Designing a minibinder for a chalcone isomerase family protein

The target is a chalcone isomerase family protein from Comamonas aquatica.

Target sequence: MRFLGLRIYDARLWVGPGFDAQTFGAFPLALELTYHRAFSAQAIAERSVQEIGRQRTLDAQQAARWTAALAQWLPDVQPGDRLTGLYLPGQGMRLWRGGQLLGQLSDADLARHFFGIWLSPQTSEPRLRSTLLAAVAESAP

Starting binder: MLYTLELESDGDVYIFFGFRLDDDGIEYVYFLFVNKDNNLYYYEMPAADATEENVKKIIEYIR

Modelled complex:
């Protein structure tokens, strides 16, 4: 079963001036996922924390805290739902479904690791990471 | 270059971008703007049309 594979959503990355993928956590950015399958908020949160574990070891208490925070921040999704996440360095993240703001999460460390699911070199989906980054690299001087 | 336009820093407008090439090698820029009220605005245009003047007009409209 894939969580981050292209078969379960389409993804698009937006970045600001001077963006560098190796230090993505220092830059504001946005990631949009258009889902093709239904998932509960709890299922997305649990899988996200499993994926965050590829970036760093989490003890059980931290994993539980981050799972609960994400489950409260994330919605249930249906096929066709478009989720846009805005990452703000040092501040946290904001979430929209379509054009509707659903909320924000002010844990800067969680926010960086959450977006690291797609952008970190440790991602379980290196081809997706390459595709996202290719779309924000300037191709003509 | 358009990508060097200032990002808003006081809660005004965030500007984000990406780009693609079409089959003829024409470069397009796609924008995401987030205004102070957390409204999202999407624009896509040929890179030649993504001038500082045109982006400023969008910002003033959505501000």
């Amino acid at each position: 079963m894939r969580f981050l594979g292209l078969r379960i959503y389409d993804a698009r990355l937006w970045v600001g001036p001077g963006f560098d993928a190796q230090t993505f956590g220092a830059f504001p950015l946005a990631l949009e996922l258009t889902y093709h399958r239904a998932f509960s908020a709890q299922a997305i949160a649990e899988r996200s924390v499993q994926e965050i574990g590829r970036q760093r070891t989490l003890d059980a208490q931290q994993a539980a805290r981050w799972t609960a925070a994400l489950a409260q921040w994330l919605p249930d999704v249906q096929p066709g739902d478009r989720l846009t996440g805005l990452y703000l360095p040092g501040q946290g993240m904001r979430l929209w479904r379509g054009g509707q703001l659903l909320g924000q999460l002010s844990d800067a460390d969680l926010a960086r690791h959450f977006f690291g699911i797609w952008l970190s070199p440790q991602t379980s989906e290196p081809r997706l990471r390459s595709t996202l980054l290719a779309a924000v690299a300037e191709s003509a001087p | 270059m358009l990508y060097t336009l200032e990002l808003e820093s006081d809660g005004d407008v965030y500007i984000f971008f990406g780009f693609r090439l079409d089959d003829d090698g024409i470069e397009y820029v796609y924008f995401l703007f987030v205004n102070k009220d957390n409204n999202l605005y999407y624009y896509e245009m040929p890179a030649a049309d993504a001038t500082e003047e045109n982006v400023k007009k969008i910002i003033e409209y959505i501000r």

Every structure here, and every verdict on whether a substitution helps or harms binding, is computed rather than measured.

Problem: Is the effect of serine in place of the binder's Met1 on affinity positive, negative or null?

Solution: Positive, by prediction, and Ser1 is carried forward. Both residues only graze target Glu138 from a loop, so the contacts do not explain the gain.

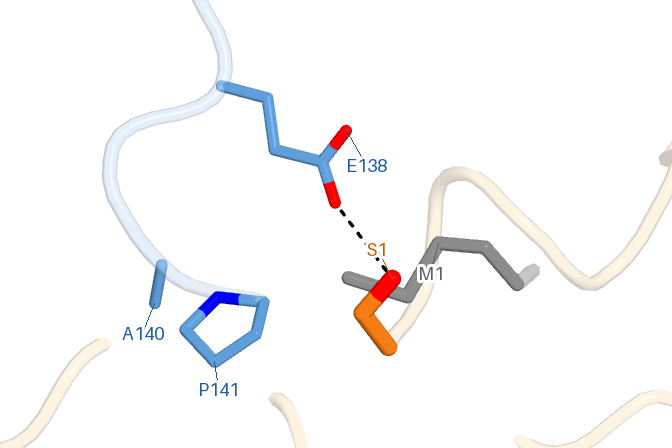
Serine (orange) in place of Met1 (gray) near target Glu138, Ala140 and Pro141 (blue), with the old binder laid onto the new pose. Each close-up shows one of several predicted models, with close polar atoms joined by dashes; only those that persist from model to model count as bonds in the text.

Problem: Imagine a binder that differs from the best design so far only by leucine in place of Ser1. How would its affinity compare?

Solution: Predicted affinity is far lower, so Ser1 stays. Serine's light touch on target Glu138 gives way to a complex that cannot be modelled confidently. This position may prefer something small and polar.

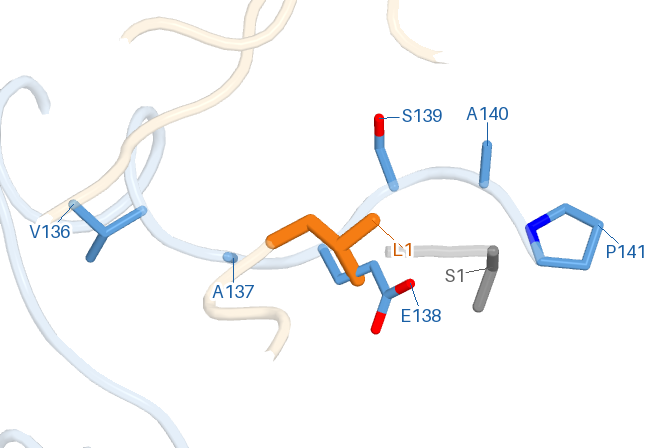
Leucine in place of Ser1, laid onto the earlier pose beside target residues Val136 through Pro141.

Problem: What does isoleucine in place of the binder's Leu40 do to affinity?

Solution: It lowers predicted affinity sharply, and leucine is kept. On the third strand, isoleucine still meets target Thr84 and Trp96 and adds Gly99. However, binder Asn38 trades its packing on target Trp96 for Arg94, and binder Phe19 loses target Ala135 and Val136. Branching nearer the backbone may disturb the wider fit.

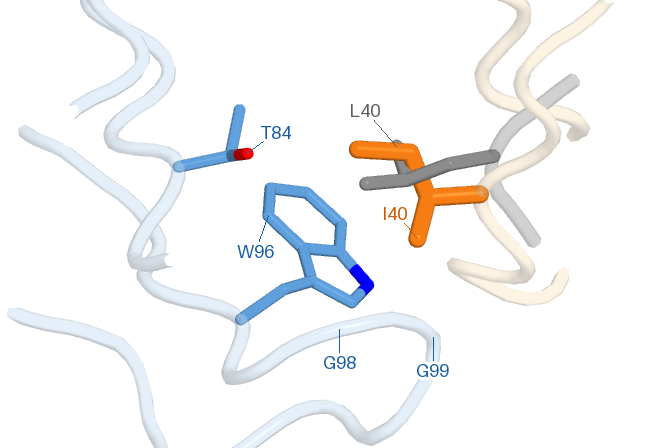
Isoleucine in place of Leu40, with target Thr84, Trp96, Gly98 and Gly99.

Problem: Consider aspartate in place of the binder's Glu27. Does it raise, lower or preserve binding?

Solution: It lowers computed binding and is dropped. Glu27, on the second strand, hydrogen bonds to target Ser139, while aspartate, perhaps one carbon too short, finds no lasting partner. Binder Phe19 also loses target Ala135 and Val136, and binder Tyr30 loses target Arg12.

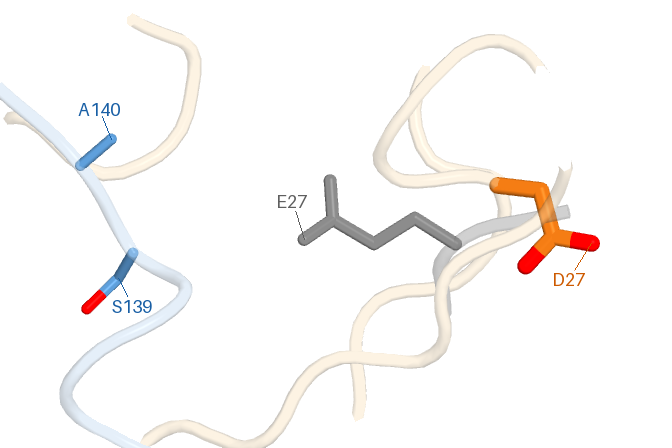
Aspartate in place of Glu27, with target Ser139 and Ala140.

Problem: Would a binder with tryptophan in place of Leu32 bind more weakly than the best design so far, or more strongly?

Solution: Much more weakly, the prediction says, so Leu32 remains. This second-strand leucine rests against target Trp14, and the variant has no reliable pose. A double ring may be too bulky here.

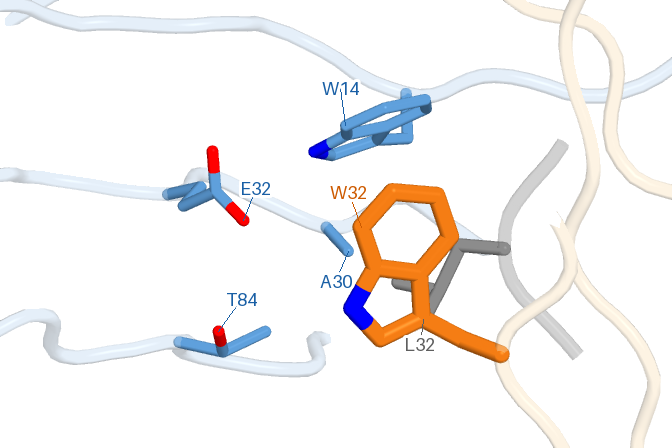
Tryptophan in place of Leu32, with target Trp14, Ala30, Glu32 and Thr84.

Problem: Is it true or false that arginine in place of the binder's Val34 gives poorer binding than the best design so far?

Solution: True, by a wide predicted margin, and valine stays. Val34 lies against target Trp96 from the second strand, whereas the arginine variant cannot be placed with confidence. A long, charged side chain probably suits this hydrophobic contact poorly.

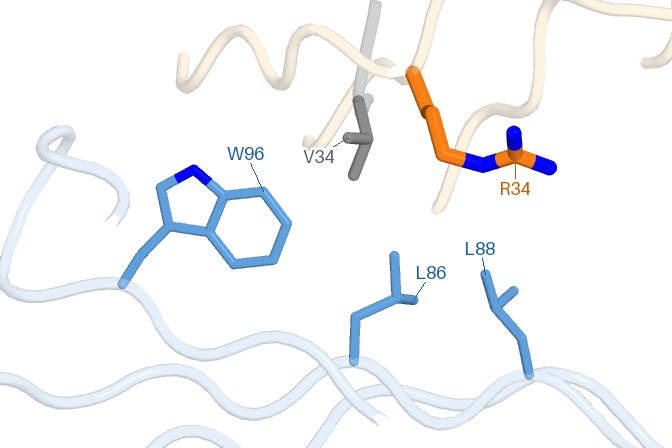
Arginine in place of Val34, with target Leu86, Leu88 and Trp96.

Problem: Is the effect of isoleucine in place of the binder's Phe17 positive, negative or null?

Solution: Strongly negative for predicted affinity, so it is set aside. Phe17, on the first strand, forms a backbone hydrogen bond with target Val15 and covers Gly16 and Pro17. Isoleucine only brushes target Trp14, the binder shifts, and its Phe19 loses target Ala135 and Val136. The flat ring may help hold the backbones together.

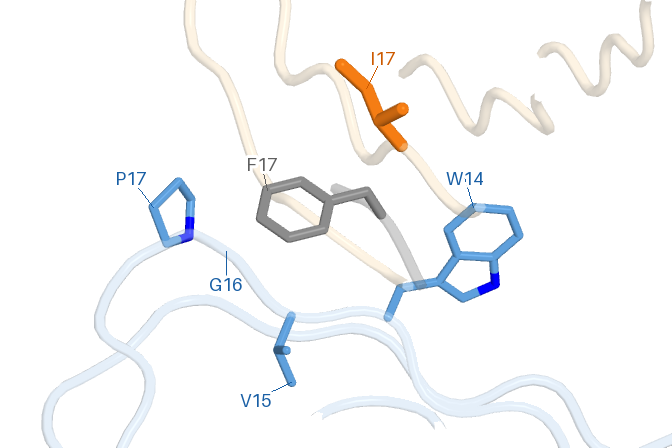
Isoleucine in place of Phe17, with target Trp14, Val15, Gly16 and Pro17.

Problem: Picture the best design so far with aspartate in place of its Phe19. How would affinity compare?

Solution: It is predicted to be lower, and phenylalanine is retained. This first-strand residue bonds backbone to backbone with target Ala135 and lies along Val136, Ala137 and Glu138. Aspartate instead forms a salt bridge with target Arg12 in a shifted pose, which apparently does not repay the loss.

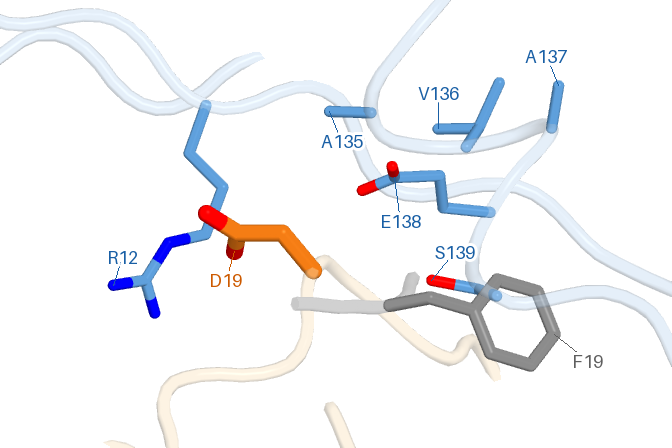
Aspartate in place of binder Phe19, with target Arg12 and Ala135 through Ser139.

Problem: What does histidine in place of the binder's Phe17 do to affinity?

Solution: It greatly lowers modelled affinity and is discarded. The hold on target Val15, Gly16 and Pro17 becomes glancing contact with Trp14, Val15 and Ser139. The binder moves, and its Phe19 again loses target Ala135 and Val136. A smaller, more polar ring seems insufficient.

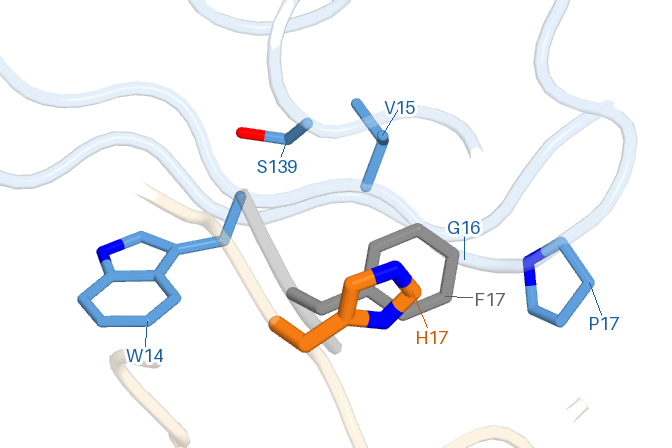
Histidine in place of Phe17, with target Trp14 through Pro17 and Ser139.

Problem: Consider proline in place of the binder's Phe16. Does it raise, lower or preserve binding?

Solution: Predicted binding falls steeply, so Phe16 stays. Its ring reaches from the first strand to target Trp14, Val15, Pro28, Leu29 and Leu86, while proline makes no stable contact. The pose changes, bringing binder Ile15 onto target Val15 and Leu29 and taking binder Tyr14 off target Leu88. Besides removing the ring, proline probably distorts the strand.

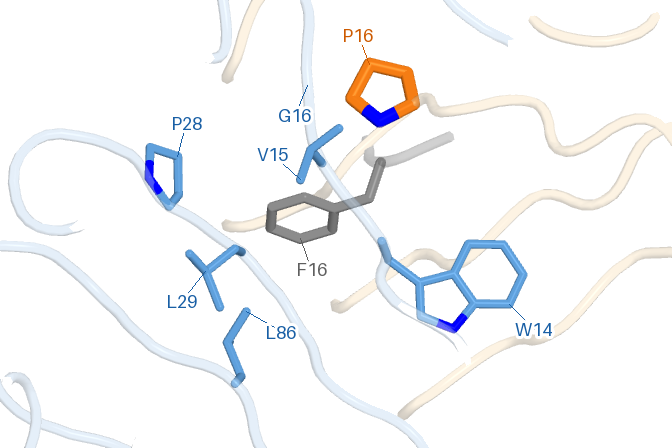
Proline in place of Phe16, with target Trp14, Val15, Pro28, Leu29 and Leu86.

Problem: Would valine in place of the binder's Phe17 make binding weaker or stronger?

Solution: Far weaker, as computed, and it is not adopted. Phenylalanine sits on target Val15, Gly16 and Pro17, but valine yields no trustworthy pose. Like isoleucine, it may lack the broad face this stretch needs.

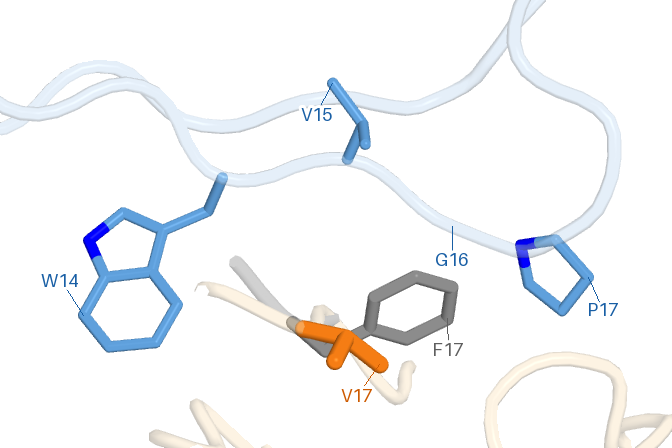
Valine in place of Phe17, with target Trp14, Val15, Gly16 and Pro17.

Problem: A colleague asks whether or not glycine in place of the binder's Asn38 weakens binding. Does it?

Solution: Yes, the predicted loss is large, and Asn38 is kept. This third-strand residue hydrogen bonds to target Arg94, makes a backbone hydrogen bond with Trp96, and nestles against Trp96 and Leu101. With glycine the pose is uncertain, plausibly because the side chain is gone and the backbone is looser.

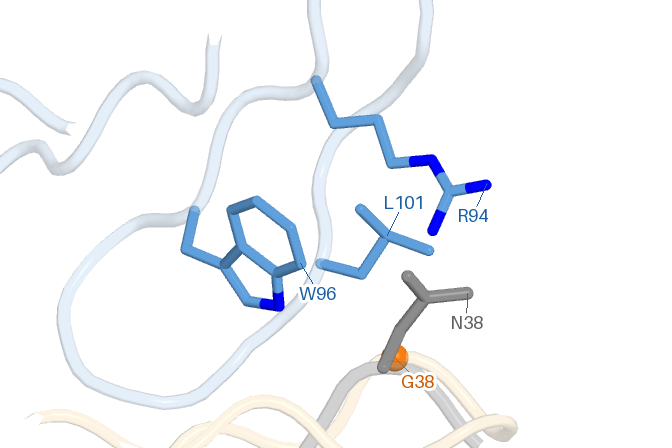
Glycine in place of Asn38, with target Arg94, Trp96 and Leu101.

Problem: Is the effect of tyrosine in place of the binder's Phe16 positive, negative or null?

Solution: Strongly negative for computed affinity, so phenylalanine remains. Adding one hydroxyl leaves no dependable pose. The hydrophobic pocket around target Val15, Leu29 and Leu86 may offer that group neither room nor a partner.

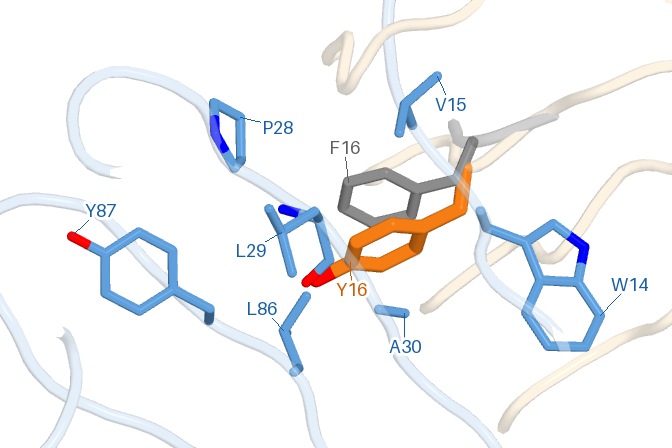
Tyrosine in place of Phe16, laid onto the earlier pose among target Trp14, Val15, Pro28, Leu29 and Leu86.

Problem: Imagine the best design so far with leucine in place of Phe17. How would its affinity compare?

Solution: Expected affinity is much lower, and Phe17 stays. The fit against target Val15, Gly16 and Pro17 gives way to an uncertain placement. Leucine is hydrophobic too, so greasiness alone appears not to be enough.

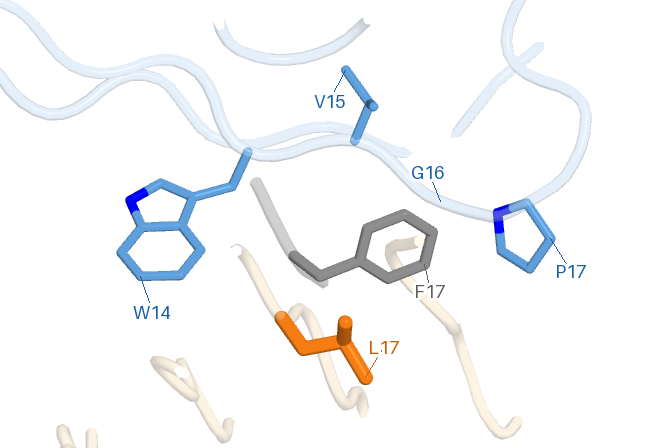
Leucine in place of Phe17, with target Trp14, Val15, Gly16 and Pro17.

Problem: What does isoleucine in place of the binder's Phe16 do to affinity?

Solution: It cuts predicted affinity heavily and is left behind. No convincing pose replaces the ring's seat among target Trp14, Val15, Pro28, Leu29 and Leu86. Together with the proline and tyrosine rounds, this suggests a pocket selective for both shape and nonpolar character.

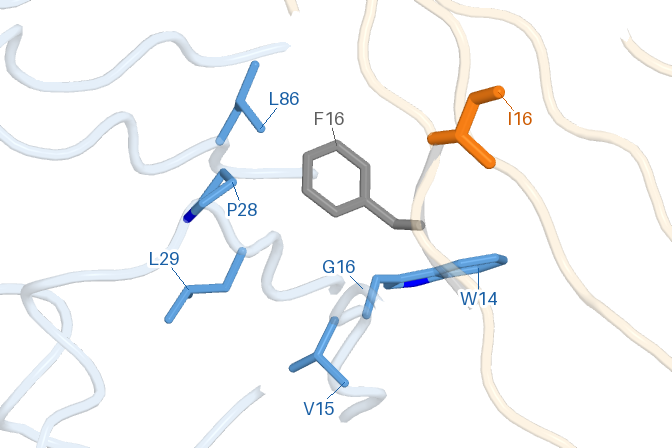
Isoleucine in place of Phe16, with target Trp14, Val15, Pro28, Leu29 and Leu86.

Problem: Consider arginine in place of the binder's Leu32. Does it raise, lower or preserve binding?

Solution: It lowers modelled binding, so leucine is kept. Arginine still contacts target Trp14 and adds a salt bridge to Glu32, but sits near the like charges of Arg12 and Arg82. The binder shifts, gaining contacts through its Tyr3 and Leu5 while its Phe16 loses target Val15, Pro28 and Leu29. As with tryptophan, the larger side chain may not fit the original arrangement.

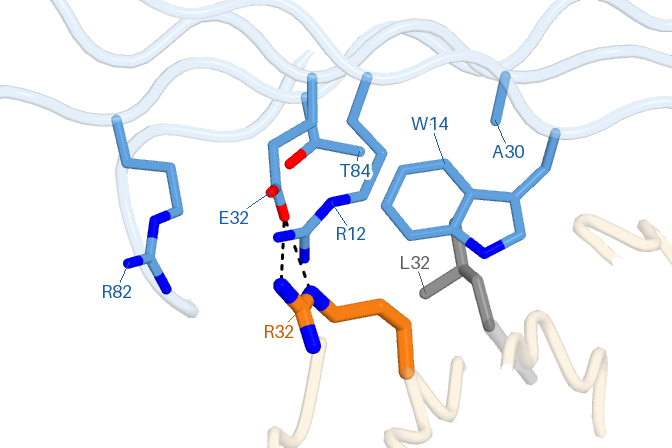
Arginine in place of Leu32, with target Arg12, Trp14, Glu32 and Arg82.

Problem: Would arginine in place of the binder's Gly18 make binding weaker or stronger?

Solution: Much stronger, by prediction, and Arg18 is carried forward. The first-strand glycine only skims target Trp14, Ala135 and Val136, whereas arginine lies against Arg12 and Trp14. Binder Tyr3 gains hydrogen bonds to the backbones of target Gly18 and Val136 and packs against target Phe19, though binder Tyr30 and Leu40 lose target Arg12 and Thr84, respectively. The added contacts seem to outweigh any repulsion between the two arginines.

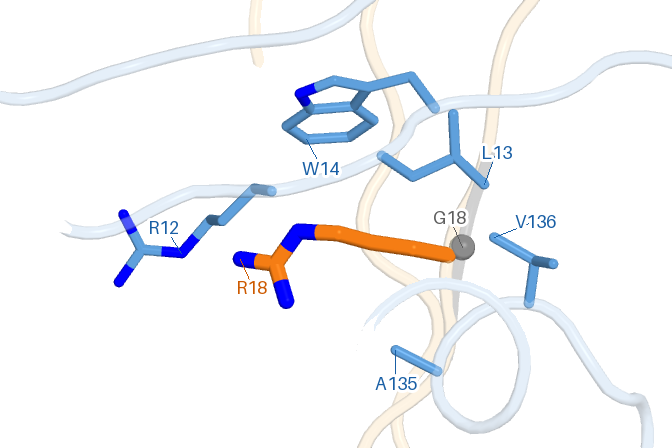
Arginine in place of binder Gly18, with target Arg12, Trp14, Ala135 and Val136.

Problem: Is it true or false that tyrosine in place of the binder's Phe17 gives poorer binding than the best design so far?

Solution: True, predicted binding is weaker, and Phe17 stays. Tyrosine keeps the contacts with target Val15, Gly16 and Pro17 and adds a hydrogen bond to the Gly16 backbone. But binder Tyr3 loses target Gly18, Phe19 and Val136, which may cost more than the new bond earns.

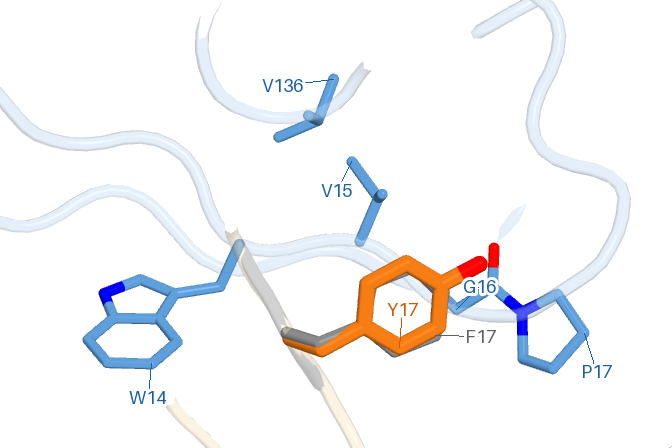
Tyrosine in place of Phe17, with target Trp14 through Pro17 and Val136.

The best design overall has serine in place of Met1 and arginine in place of Gly18. It is predicted to bind far better than the start, with a confidently modelled interface in which binder Ser1 now hydrogen bonds to target Glu138.

Final binder: SLYTLELESDGDVYIFFRFRLDDDGIEYVYFLFVNKDNNLYYYEMPAADATEENVKKIIEYIR

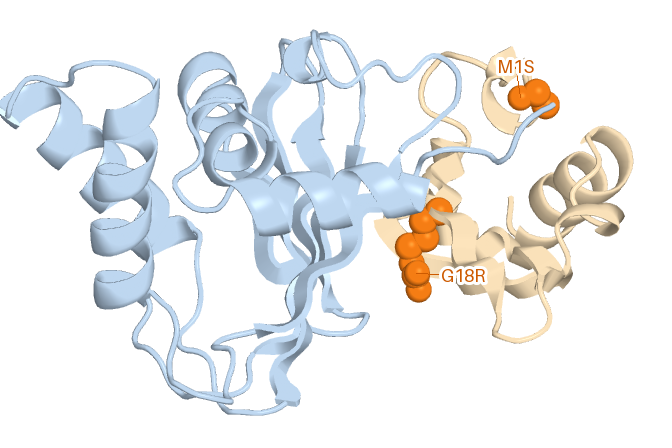
The final complex, with the target pale blue, the binder pale orange and the substituted side chains as orange spheres.

Against this target, the predictions favor three phenylalanines on the binder's first strand. Phe16 fills the hydrophobic pocket by target Leu29 and Leu86, Phe17 covers target Gly16 and Pro17 while pairing with the Val15 backbone, and Phe19 follows target Ala135 through Glu138. Between them, arginine at position 18 reaches target Arg12 and Trp14. In the binder's opening loop, the predictions favor serine first and keeping Tyr3's contacts intact.

On the binder's other strands, they favor modest hydrophobic side chains, with Leu32 on target Trp14 and both Val34 and Leu40 on target Trp96. Binder Glu27 and Asn38 supply hydrogen bonds to target Ser139 and Arg94. The changes to avoid are replacing the phenylalanines, putting bulky or charged residues at 32 or 34, shortening 27 or 38, and moving the branch at 40. A new salt bridge or hydrogen bond brings no predicted benefit here when established contacts are lost along with it.